Client: The target is the PB1 domain of the pea auxin-induced protein IAA4: GIFVKVSMDGAPYLRKIDLRVYGGYSELLKALETMFKLTIGEYSEREGYKGSEYAPTYEDKDGDWMLVGDVPWDMFVTSCKRLRIMKG

The starting design is a 92-residue minibinder: SPEEAALRKELLERILAVLEEAAKTASAPVKKHLDELIKGVKEGKLTPEQVNRSLNEREDKFPEVAEEVNKVIMAVQAEFEAYEAKVEALNQ

How does it sit on the target?

Consultant: All the structures and binding outcomes here are computed, not measured. The binder lays helices 3 and 4 against the target's strands and an adjoining loop. On helix 3, Glu49, Asn52 and Arg53 meet the target's loop of Pro12, Tyr13 and Leu14. Asn56, Glu59 and Asp60 gather around target Lys5, with Glu59 also reaching target Lys16. On helix 4, Asn70, Ile73, Met74 and Gln77 surround that same Lys16, while Gln77, Phe80 and Glu84 meet target Arg15.

Client: What happens in the first round, with N56E, N70D and E84Y?

Consultant: The modelled interaction gets weaker. Binder Asn56 and Asn70 had hydrogen bonds to target Lys5 and Lys16, and Glu84 had a salt bridge to target Arg15. Acids near lysines sound attractive, but the variant has no reliable placement, and no single swap can be blamed.

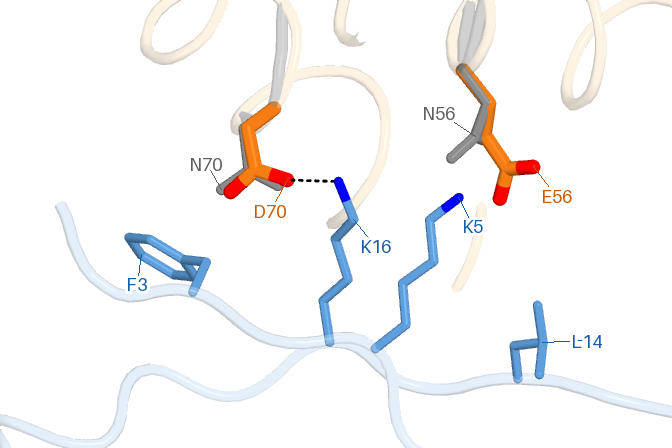
N56E and N70D near target Phe3, Lys5, Leu14 and Lys16, with the old binder laid onto the new pose; old side chains are gray, new ones orange and target residues blue. Each close-up shows one of several predicted models, with close polar atoms joined by dashes; the description keeps to bonds found in a majority of the models.

Client: What about E59Q, N70Q and M74Y?

Consultant: The modelled interface deteriorates. These swaps remove the charge that binder Glu59 offers target Lys5 and Lys16, lengthen the amide at 70, and put a bulky ring where Met74 rests against target Phe3 and Lys16. Any of these could matter, and the new contacts are uncertain.

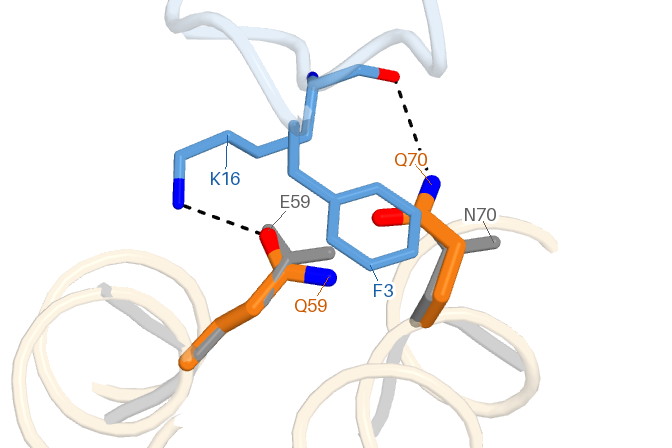
E59Q and N70Q near target Phe3 and Lys16, with the old binder laid onto the new pose.

Client: And Q77M alone?

Consultant: The modelled interaction gets slightly weaker. Binder Gln77 lies against target Arg15 and hydrogen-bonds to the backbone of target Lys16. Methionine has similar reach but lacks the amide, which may explain the dip, though its placement is unclear.

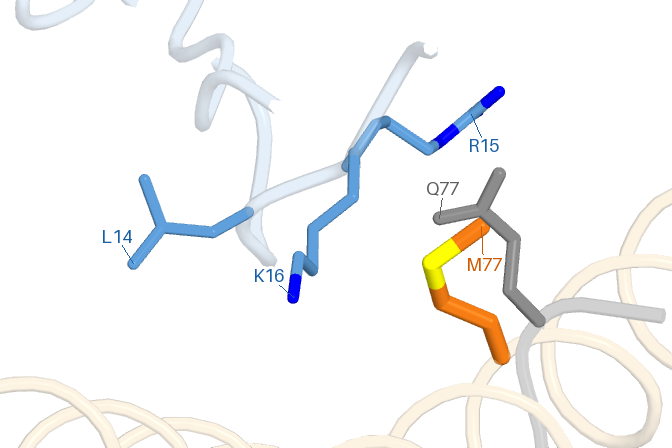
Q77M beside target Leu14, Arg15 and Lys16.

Client: How does M74E fare?

Consultant: It weakens the modelled interaction, so the starting design stays. No dependable pose emerges, but a carboxylate is probably a poor substitute for the binder's greasy methionine against target Phe3, even with target Lys16 nearby.

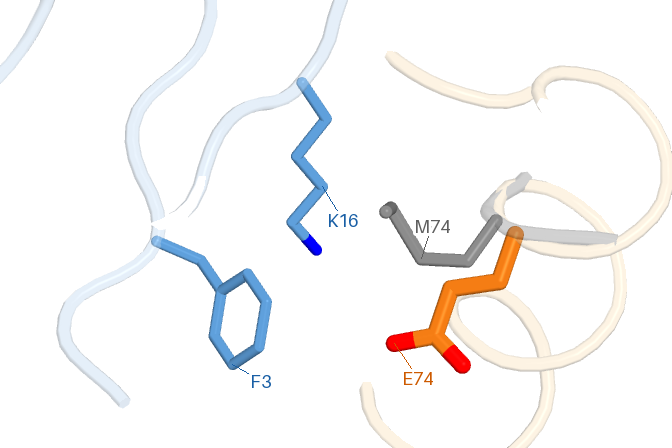
M74E beside target Phe3 and Lys16.

Client: What does E84D do?

Consultant: The modelled interface improves. The binder's acid becomes one carbon shorter, and its salt bridge moves from target Arg15 to target Lys37. Aspartate may suit that pairing geometrically, with less flexibility to give up. E84D is carried forward.

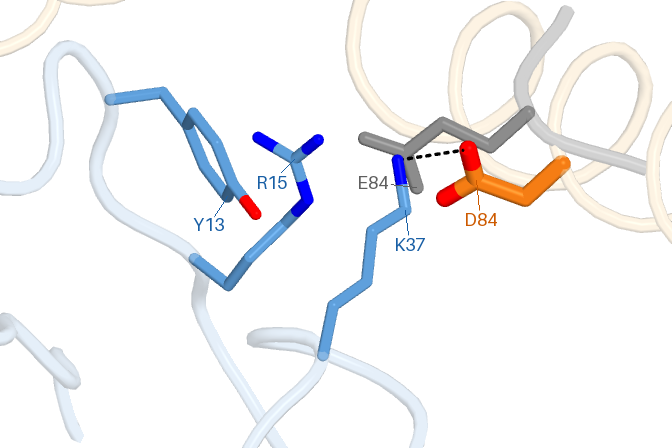
E84D with target Tyr13, Arg15 and Lys37.

Client: On that background, what about N52L with N56F?

Consultant: The modelled interaction gets weaker, and both are dropped. Binder Asn52 had a hydrogen bond to the backbone of target Leu14, and Asn56 bonded to target Lys5 through both backbone and side chain. Losing the two amides is a plausible cause, but the swaps are not separated and the resulting pose is uncertain.

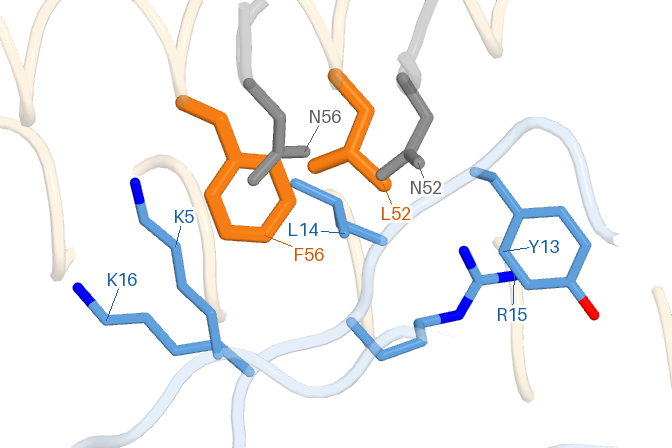
N52L and N56F among target Lys5, Tyr13, Leu14, Arg15 and Lys16.

Client: And R53I?

Consultant: The modelled interaction gets much stronger. Binder Arg53 touched target Leu14 and hydrogen-bonded to the backbone of target Ala11 and Pro12. Isoleucine gives up those bonds and nestles against Pro12, Tyr13 and Leu14, suggesting that this loop rewards compact hydrophobic packing. R53I joins E84D in the best design so far.

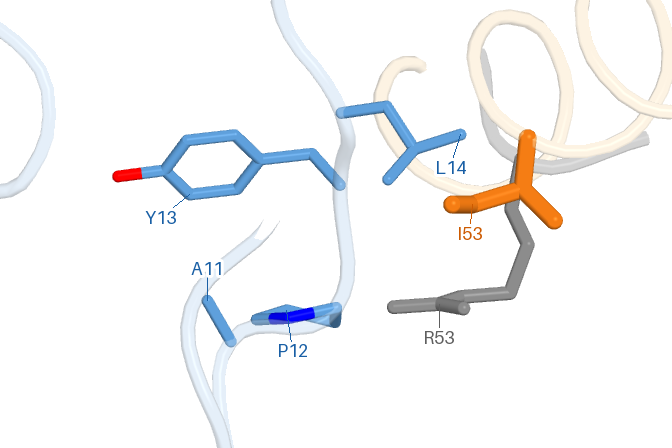
R53I beside target Ala11, Pro12, Tyr13 and Leu14.

Client: What comes of E59D?

Consultant: The modelled interface deteriorates sharply. Binder Glu59 bridges target Lys5 and Lys16, whereas the aspartate variant cannot be placed with confidence. Since the charge is unchanged, reach is the likely issue: the shortening that helped at 84 does not transfer here.

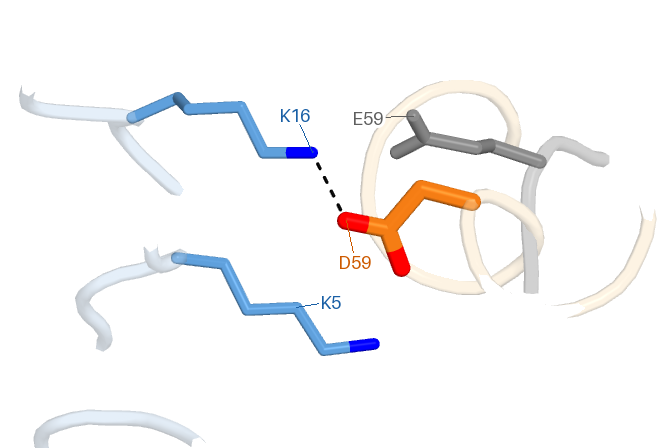
E59D with target Lys5 and Lys16.

Client: How about Q77D?

Consultant: The modelled interaction gets much weaker, with no trustworthy pose. Aspartate is shorter than the binder's glutamine and its side chain cannot donate a hydrogen bond, so it probably cannot reproduce the contacts with target Arg15 and the Lys16 backbone.

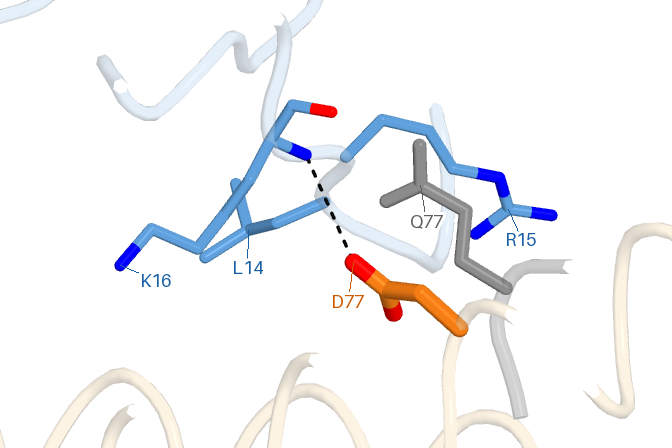
Q77D beside target Leu14, Arg15 and Lys16.

Client: What if N56Y and N70W go in together?

Consultant: There is a large deterioration in the modelled interface. Two small binder amides that bonded to target Lys5 and Lys16 become big aromatic groups. Crowding is possible, but the arrangement is too uncertain to show it, and neither swap is kept.

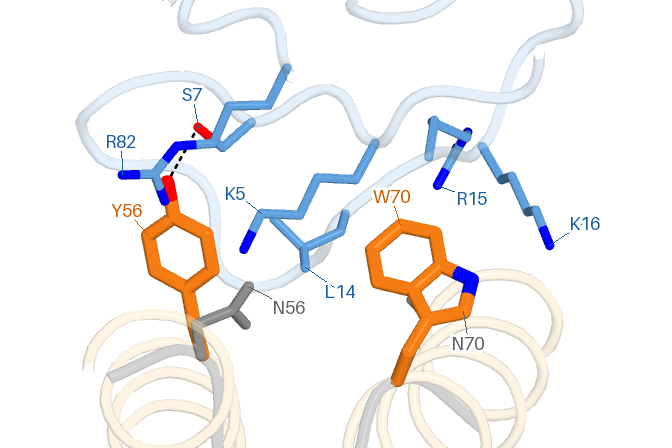
N56Y and N70W near target Lys5, Ser7, Leu14, Arg15, Lys16 and Arg82, with the old binder laid onto the new pose.

Client: The next round pairs I53R with N70H. What happens?

Consultant: The modelled interface improves, and both are carried forward. Binder His70 keeps a hydrogen bond to target Lys16 and adds packing against target Phe3, while the restored Arg53 only grazes the target loop. This design differs from the earlier E84D design only by N70H, so histidine earns the credit over that one. Nothing here shows that returning to arginine helps.

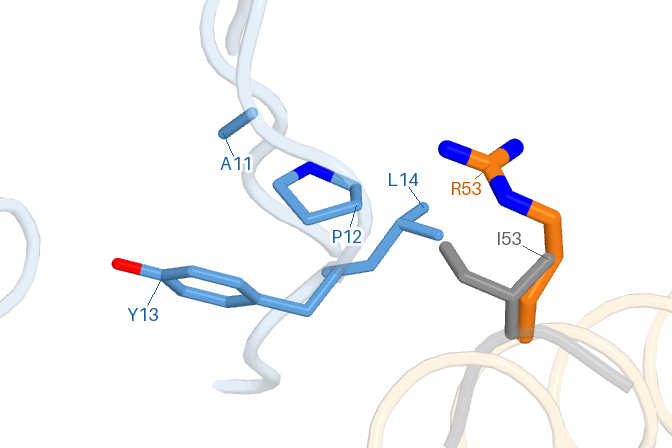
I53R beside target Ala11, Pro12, Tyr13 and Leu14.

Client: And Q77Y?

Consultant: It makes the modelled interaction much weaker and leaves the pose unresolved. Methionine, aspartate and tyrosine have now all fallen short of binder Gln77. The likely lesson is that its amide has the length and chemistry to bond to the target's Lys16 backbone while lying along Arg15.

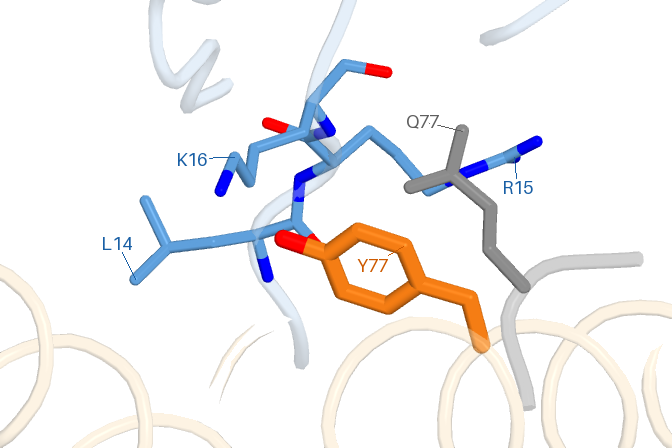
Q77Y beside target Leu14, Arg15 and Lys16.

Client: What does H70E give?

Consultant: A weaker modelled interaction, so His70 stays. Binder Glu70 still touches target Phe3 and replaces the hydrogen bond to target Lys16 with packing and a salt bridge. Binder Arg53 even gains a bond to the backbone of target Pro12. These contacts do not explain the loss.

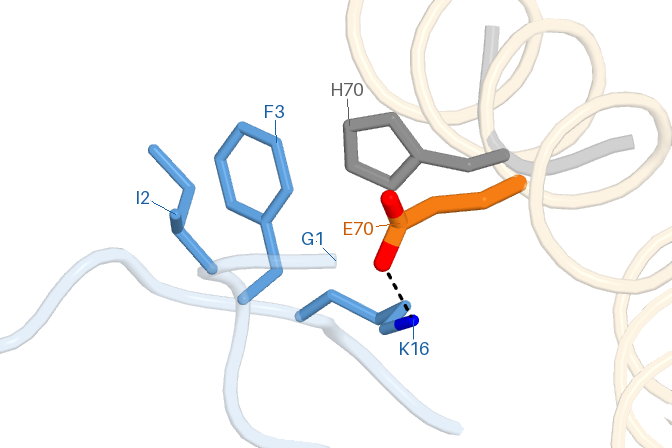
H70E with target Gly1, Ile2, Phe3 and Lys16.

Client: What about E13A, R53I and N56H together?

Consultant: The modelled interface improves slightly, and all three are kept. Binder Ile53 again settles against target Pro12, Tyr13 and Leu14. His56 retains the hydrogen bonds to target Lys5 and adds packing with target Leu14 and Lys16, and binder His70 now leans on Lys16 too. Binder position 13, on helix 1, has no lasting target contact before or after. The extra packing may account for the gain, but each swap's share is unknown.

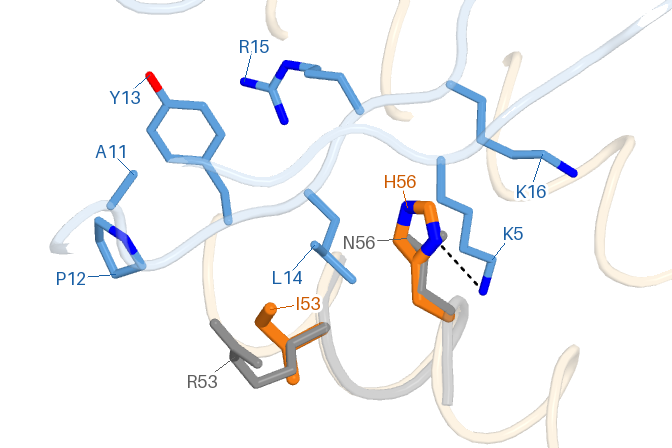
N56H and R53I with target Lys5 and the stretch from Ala11 to Lys16.

Client: And M74F?

Consultant: The modelled interface deteriorates greatly. Binder Phe74 keeps methionine's contact with target Phe3 but loses the one with target Lys16. Over on helix 3, His56 loses its hydrogen bonds to target Lys5, and Glu59 its salt bridge to that lysine. The rigid ring may shift how the whole binder sits.

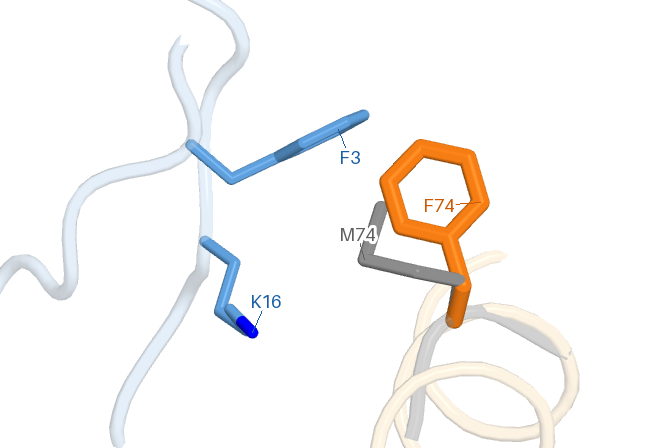
M74F beside target Phe3 and Lys16.

Client: Which design is best overall?

Consultant: The one carrying E13A, R53I, N56H, N70H and E84D. Its modelled interaction is much stronger than the starting design's, and its interface is predicted with confidence. Its sequence is: SPEEAALRKELLARILAVLEEAAKTASAPVKKHLDELIKGVKEGKLTPEQVNISLHEREDKFPEVAEEVHKVIMAVQAEFEAYDAKVEALNQ

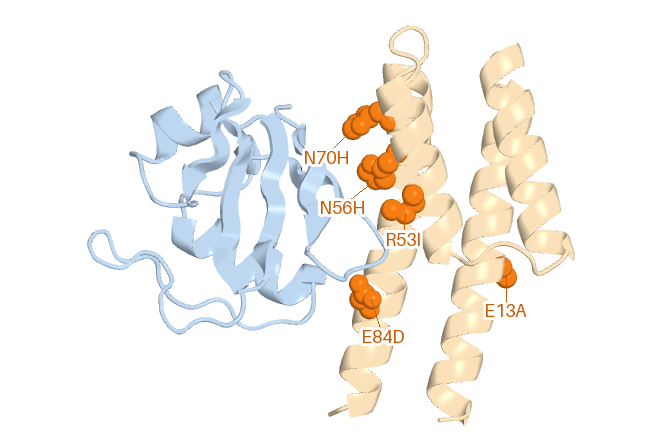
The final complex, with the target pale blue, the binder pale orange and side chains that differ from the start as orange spheres.

Client: So what does this target want from a binder?

Consultant: The predictions favor polar groups of suitable reach around target Lys5 and Lys16, with snug packing alongside. On the binder, that means glutamate at 59 to span both lysines, glutamine at 77 for the target backbone, and flexible methionine at 74 against target Phe3. Histidine at 70 combines packing with a hydrogen bond, as does histidine or asparagine at 56. Isoleucine at 53 suits the target's hydrophobic loop, and aspartate at 84 pairs with target Lys37. Binder Glu49, Asn52, Asp60, Ile73 and Phe80 complete the interface, though none is varied alone.

The predictions disfavor shortening Glu59, replacing Gln77 or Met74, and adding acids merely because a target lysine is close. Large aromatics at 56 and 70 also look unpromising, although they appear only in combined swaps.